# A two-helix minibinder against phage shock protein A

The starting design was a 63-residue minibinder set against a helical surface of bacterial phage shock protein A.

Target: MGIMTRLLRLCKADVHGVMDQLEDKGLLLKQYLREMETSLEHKERQVAGLAERHGRLTRQIVRHGEEMDKLERDLVLALKKEKDDIARVLIRRRRTLETASRHLKEQADTISDEKSQLAETLGQQRLQYETLKAGADAYCRRHVDRLFDTDAVPSTGAAYADSPLDEEIELELLERKEALREGGIS

Starting design: SDDSSEDLRILKRIAGVFGEWIALFKKPIKRRGGFDEDDKKDLDIFERMYKDLKKLIKEEEKK

Backbone model:
Amino acid sequence: MGIMTRLLRLCKADVHGVMDQLEDKGLLLKQYLREMETSLEHKERQVAGLAERHGRLTRQIVRHGEEMDKLERDLVLALKKEKDDIARVLIRRRRTLETASRHLKEQADTISDEKSQLAETLGQQRLQYETLKAGADAYCRRHVDRLFDTDAVPSTGAAYADSPLDEEIELELLERKEALREGGIS
Amino acid sequence: SDDSSEDLRILKRIAGVFGEWIALFKKPIKRRGGFDEDDKKDLDIFERMYKDLKKLIKEEEKK
């Protein structure tokens, strides 16, 4: 039994065989890390959504400000020409925009605060995730190194099966490398 | 052996982070006035994983 065959067995998740408790924990750790990564990606999209909403509110506030400035100039002219009916319309429109703009500014401030708090928290969570991932990867590599130790060859024939997509891709990579070695100079 | 001690330390570090994440997930959801469907799914998944992980840690400590 070659070293690459034992390496492939270790990396291949198989629920049909008797599993080593150590290898079970390795697969479980990878599943936990996958769920953490998925959750981070979801929350990062929520932060990006808050940023987009804030941008839309900010642009709308700017447009309301420009319209209010125009209404003010027109109101001054209407008052100078003693056009009271027109002035009343302009006052009403400006007050409507003022009220809408205050509401939008309050919403934008709330969203900005929420986005900043979530982004800081997610930054901390991303670092925690990367640290755990590095530890899990090192754990997995140490297990592979023990299999290559000539003094301590595992005797179990147990196959482990659990099929997260990343692990399936990695197993295929190892299988393709082994086929190239066997097809090359022995 | 030393491998069992290292496994237990790793599991405990992950459990600590899961506890912190569960608390943080609950905080933003409450501020938005409720859970959307994805938030509820994430929280449920992590609470189940945390419970299972704590059971695993207790089993490892008996060894």

All structures and binding outcomes here were computed, and none was tested by experiment.

The binder's first helix ran from D3, paired with target R146, to R31, hydrogen bonded to target Q117. Between them, binder I10, I14, V17, F18 and W21 covered a largely nonpolar strip that included the target's L29, Y32, M36, L40, L132 and Y139. The second helix laid I45, F46, M49 and L53 along target Y32 to S39. Each variant was built on the current lead, the best design up to that point, and compared with it.

## The middle of the first helix

The first variant combined W21S and R32S. Binder W21 had packed against target M36, L40 and Q125 and hydrogen bonded to Q128, while binder R32 only grazed target E114. With these swaps, the predicted verdict was weaker binding. No reliable pose emerged. Losing the large indole was the likelier cause, though neither swap was tried alone.

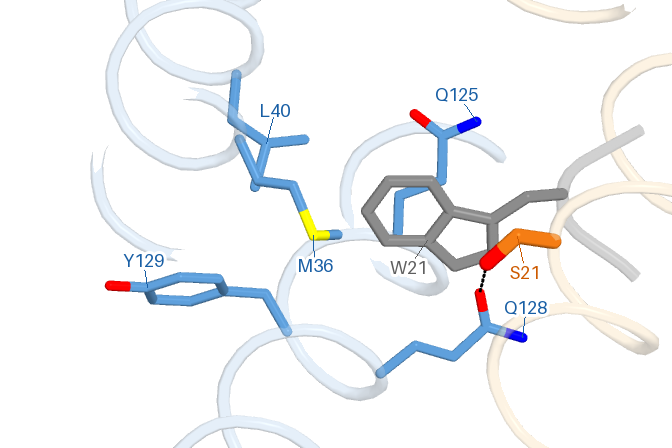
W21S near target M36, L40, Q125 and Q128, with the old side chain gray, the new one orange and target residues blue. These views use one predicted model apiece and draw its polar contacts as dashes; the text follows the consensus of the predictions, so the two can differ.

Next came L11Y with E20L. Binder L11 had brushed target L29, and binder E20 had hydrogen bonded to target Q128. The pair probably impaired binding, and the model found no convincing placement. Leucine cannot make that hydrogen bond and tyrosine needs more room, but their effects could not be separated.

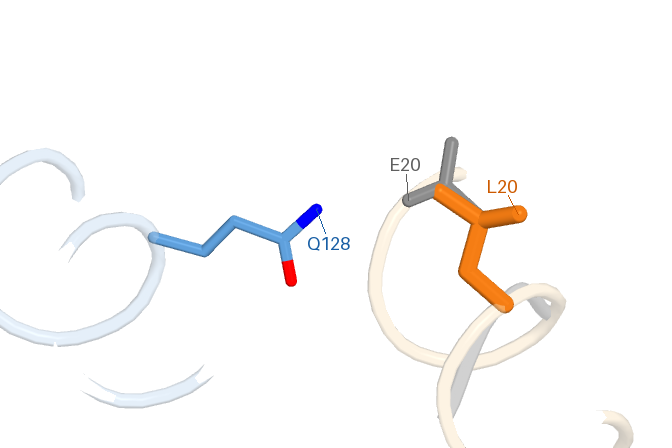
E20L beside target Q128, with the variant laid onto the earlier pose.

## Along the second helix

L53Q changed a binder leucine that rested on target Y32. Under this swap, predicted affinity went down. The complex had no dependable pose, suggesting that the tyrosine ring wanted a nonpolar neighbor here rather than an amide.

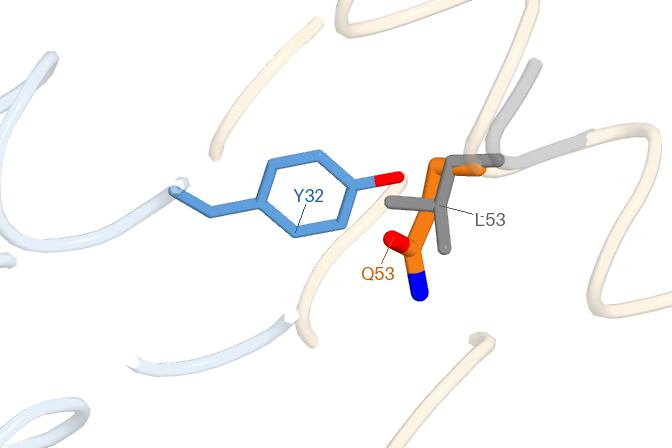
L53Q beside target Y32, with the variant laid onto the earlier pose.

D42E lengthened a binder side chain that hydrogen bonded to target S39. The model said it strengthened the interface, and it became the current lead. The glutamate kept that bond, packed against S39 and also hydrogen bonded to target H42. The extra methylene apparently gave the same charge a more useful reach.

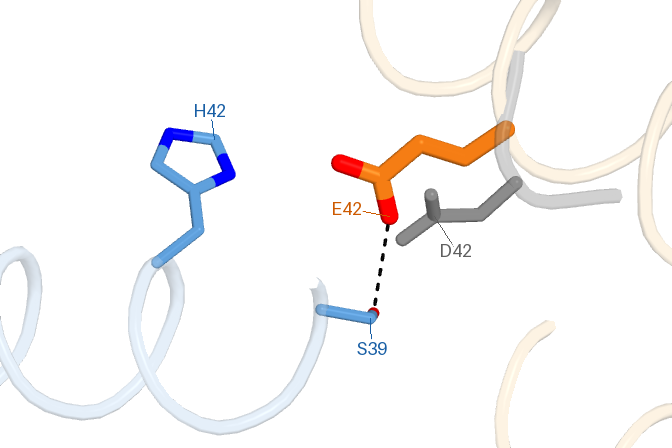
D42E with target S39 and H42, with the old binder laid onto the new pose.

## The edges of the interface

E6L was paired with D52E. Binder E6 had lain against target R142, and binder D52 had no lasting partner. Our calculations indicated that the pair disfavored complex formation. The binder shifted, its L6 and E52 scarcely reached the target, and its D3 and D7 lost their bonds to target R142. Removing an acid beside that arginine may have contributed.

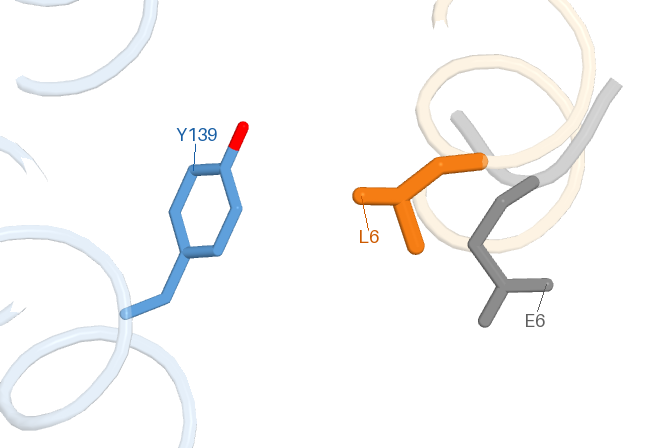
E6L near target Y139, with the old binder laid onto the new pose.

P28V replaced a binder proline that sat on target T121. The predicted verdict for binding was impairment. Valine additionally touched target K43 and L118, but binder E20 and E42 lost their hydrogen bonds to target Q128 and H42. Proline may have held the end of the helix in a shape that mattered more than the added packing.

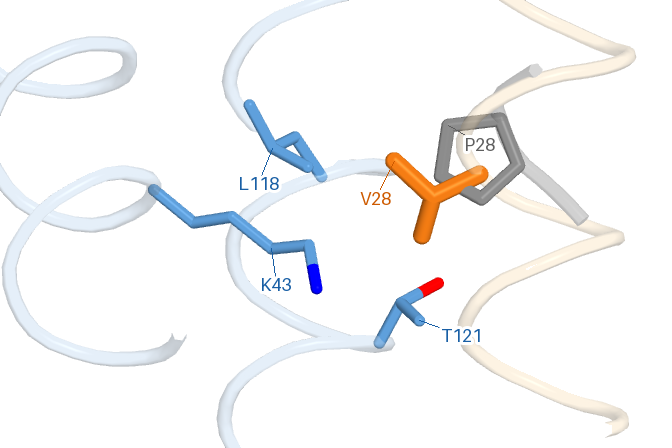
P28V among target K43, L118 and T121, with the old binder laid onto the new pose.

E20W, on its own, changed the binder glutamate bonded to target Q128. It probably weakened binding, and no trustworthy pose was found. Together with the earlier leucine variant, this suggested that the position suited a polar side chain better than a hydrophobic one.

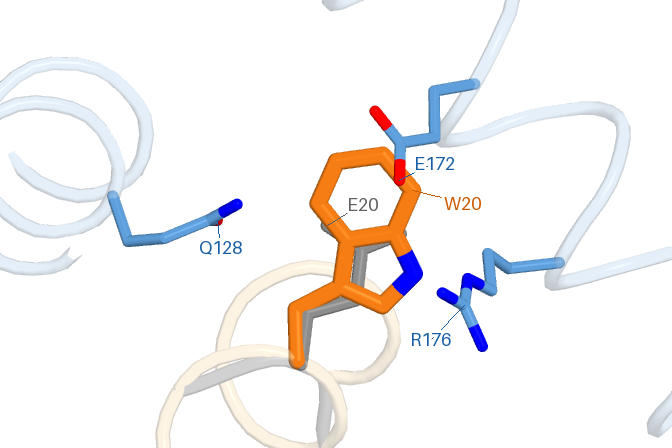
E20W near target Q128, E172 and R176, with the variant laid onto the earlier pose.

D2F altered a binder residue with no persistent target contact. Under it, predicted affinity fell sharply, and the pose became uncertain. The contacts did not explain this, although aspartate often stabilizes the start of a helix.

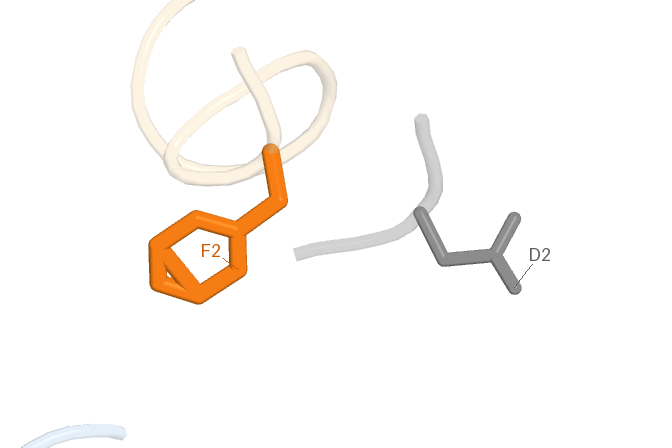
D2F with the variant laid onto the earlier pose and no target residue close enough to draw.

R13L changed another binder residue without a regular partner. The model said it strengthened the interface, so it joined D42E in the current lead. The leucine made no steady contact either. Elsewhere, binder D7 gained a salt bridge to target R146, and binder W21 packed on target Q128 as binder E20 lost its bond there. The benefit seemed indirect, and that E20 bond was evidently dispensable.

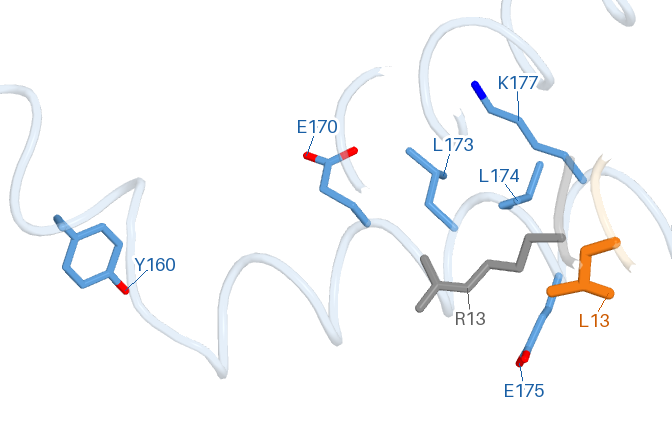
R13L near target Y160, L173, L174 and E175.

## The nonpolar face

V17I and L24I were made together. Binder V17 had touched target Q128, and binder L24 had touched target Q124 and Q125. Our calculations indicated that the pair was roughly neutral toward complex formation, and it was not kept. Binder I17 also reached target T131 and L132, while I24 retained the leucine's partners. Both sites seemed to tolerate these similar side chains.

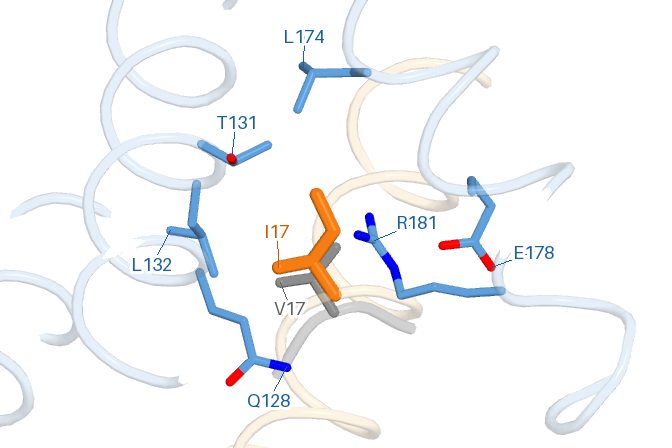
V17I beside target Q128, T131 and L132.

I10V came with F25L. Binder I10 had packed on target Y139, and binder F25 on target K43. With both swaps, the predicted verdict was poorer binding. Each smaller side chain only skimmed the target, and binder D3 and W21 lost backbone hydrogen bonds to target R142 and Q125. One or both positions probably needed more bulk.

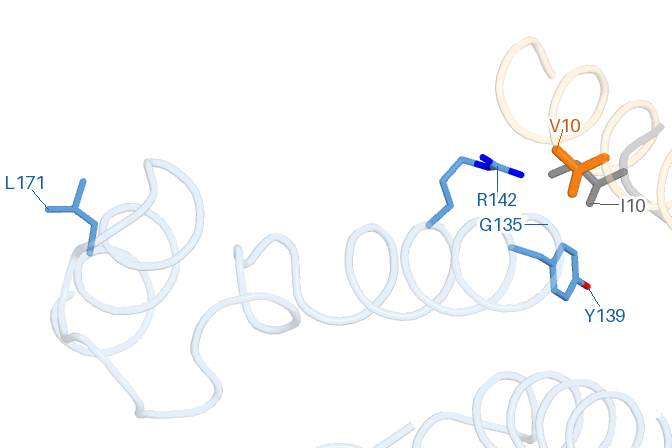
I10V near target G135, Y139 and R142.

R32Y was combined with F46M. Binder R32 had leaned on target E114, and binder F46 had covered target E35, M36 and S39. The pair probably impaired binding severely, and no credible pose remained. Losing either the charge beside the glutamate or the flat ring across the helix could have been responsible.

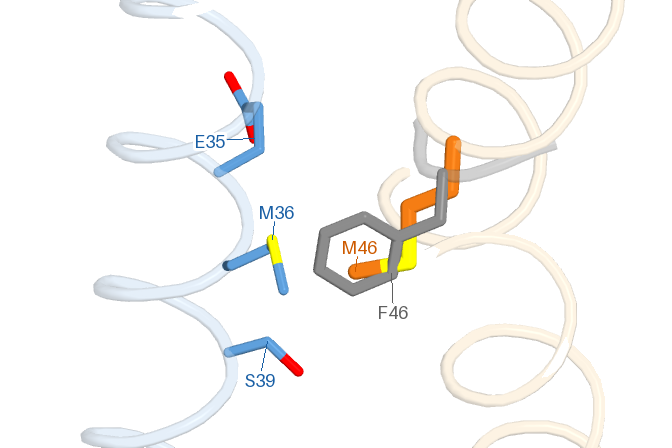
F46M against target E35, M36 and S39.

I14F was tried with V17T. Binder I14 had contacted target L29, L132 and G135, and binder V17 had contacted target Q128. Under these swaps, predicted affinity went up, and both entered the current lead. Binder F14 spanned target L29, Y32, L33 and L132, while T17 touched target Q128 and L132. The ring plausibly filled the nonpolar patch better, and threonine may have suited its polar border, but neither was isolated.

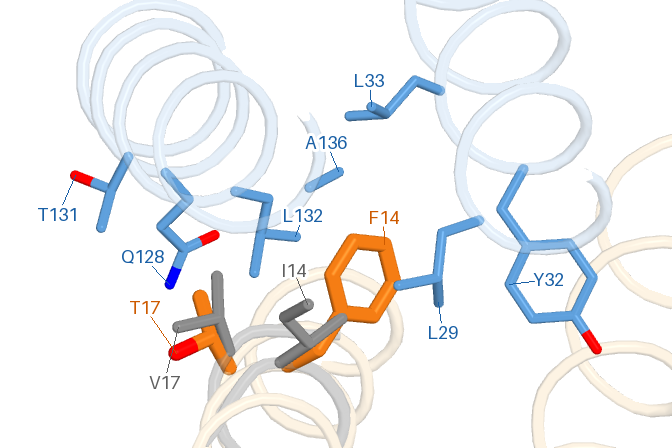
I14F and V17T among target L29, Y32, L33, Q128 and L132.

I10F with F14I moved the ring one helical turn and restored isoleucine at position 14. Binder I10 had rested on target Y139, and binder F14 on target L29, Y32, L33 and L132. The model said the exchange strengthened the interface, making this the current lead. In a shifted pose, binder F10 contacted target L29, L132, G135, A136 and Y139, while binder I14 kept Y32 and L132. Binder L13 now reached target L132 too. The target's small G135 and A136 probably left room for a ring.

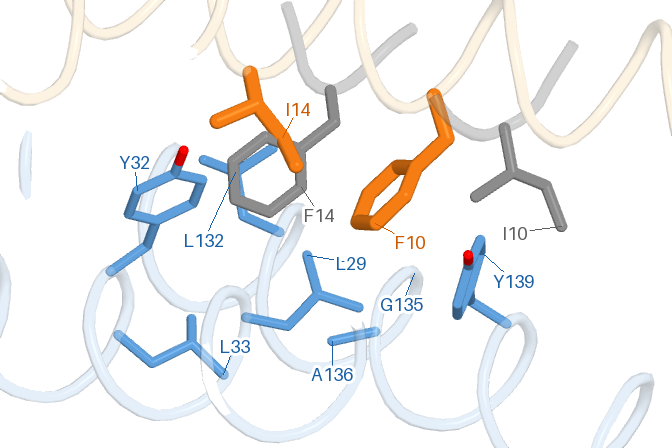
I10F and F14I among target L29, Y32, L132, G135, A136 and Y139.

M49F was paired with K62A. Binder M49 had packed on target Y32 and E35, while binder K62 had no consistent contact. Our calculations indicated that the pair strongly disfavored complex formation. The pose moved, binder F49 kept only target Y32, and binder E6 and D7 lost their hold on target R142. A rigid ring may have fitted worse than flexible methionine, though K62A could have contributed.

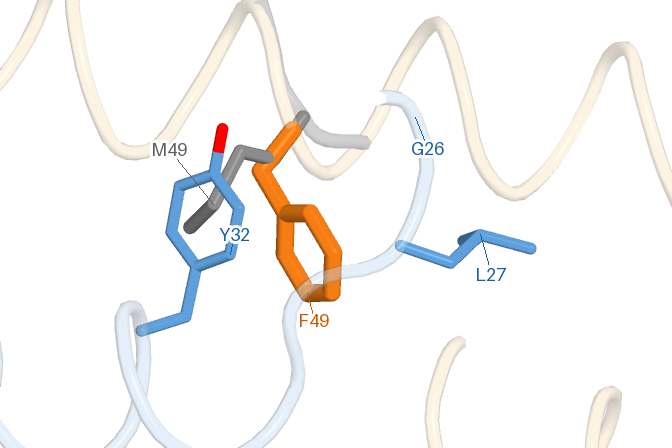
M49F near target G26, L27 and Y32, with the old binder laid onto the new pose.

## The assembled interface

The best design carried I10F, R13L, V17T and D42E. It had a confidently modeled interface and was predicted to bind far better than the starting design.

Final design: SDDSSEDLRFLKLIAGTFGEWIALFKKPIKRRGGFDEDDKKELDIFERMYKDLKKLIKEEEKK

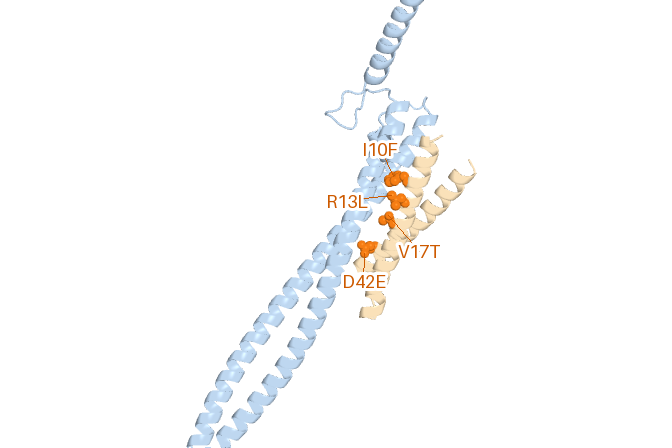
The final complex, with the target pale blue, the binder pale orange and side chains changed from the start as orange spheres.

## What the target wants

The predictions favored a continuous nonpolar face on the first helix. It had an aromatic ring at binder position 10 over target G135 and A136, L13 and I14 against target L132, and F18 and W21 around target M36. On the second helix, they favored keeping F46, flexible M49 and nonpolar L53 along target Y32 to S39.

Around that core, they favored acidic binder residues at 3, 6 and 7 facing target R142 and R146, polar residues at 17 and 20 near target Q128, and glutamate at 42 reaching target S39 and K43.

They argued against shrinking the core side chains, making binder position 53 polar, or placing hydrophobic residues at 2, 6 or 20. They also favored leaving binder P28 alone, since more contacts did not always mean better predicted binding. Much of this evidence came from paired swaps, so those individual preferences remained inferences.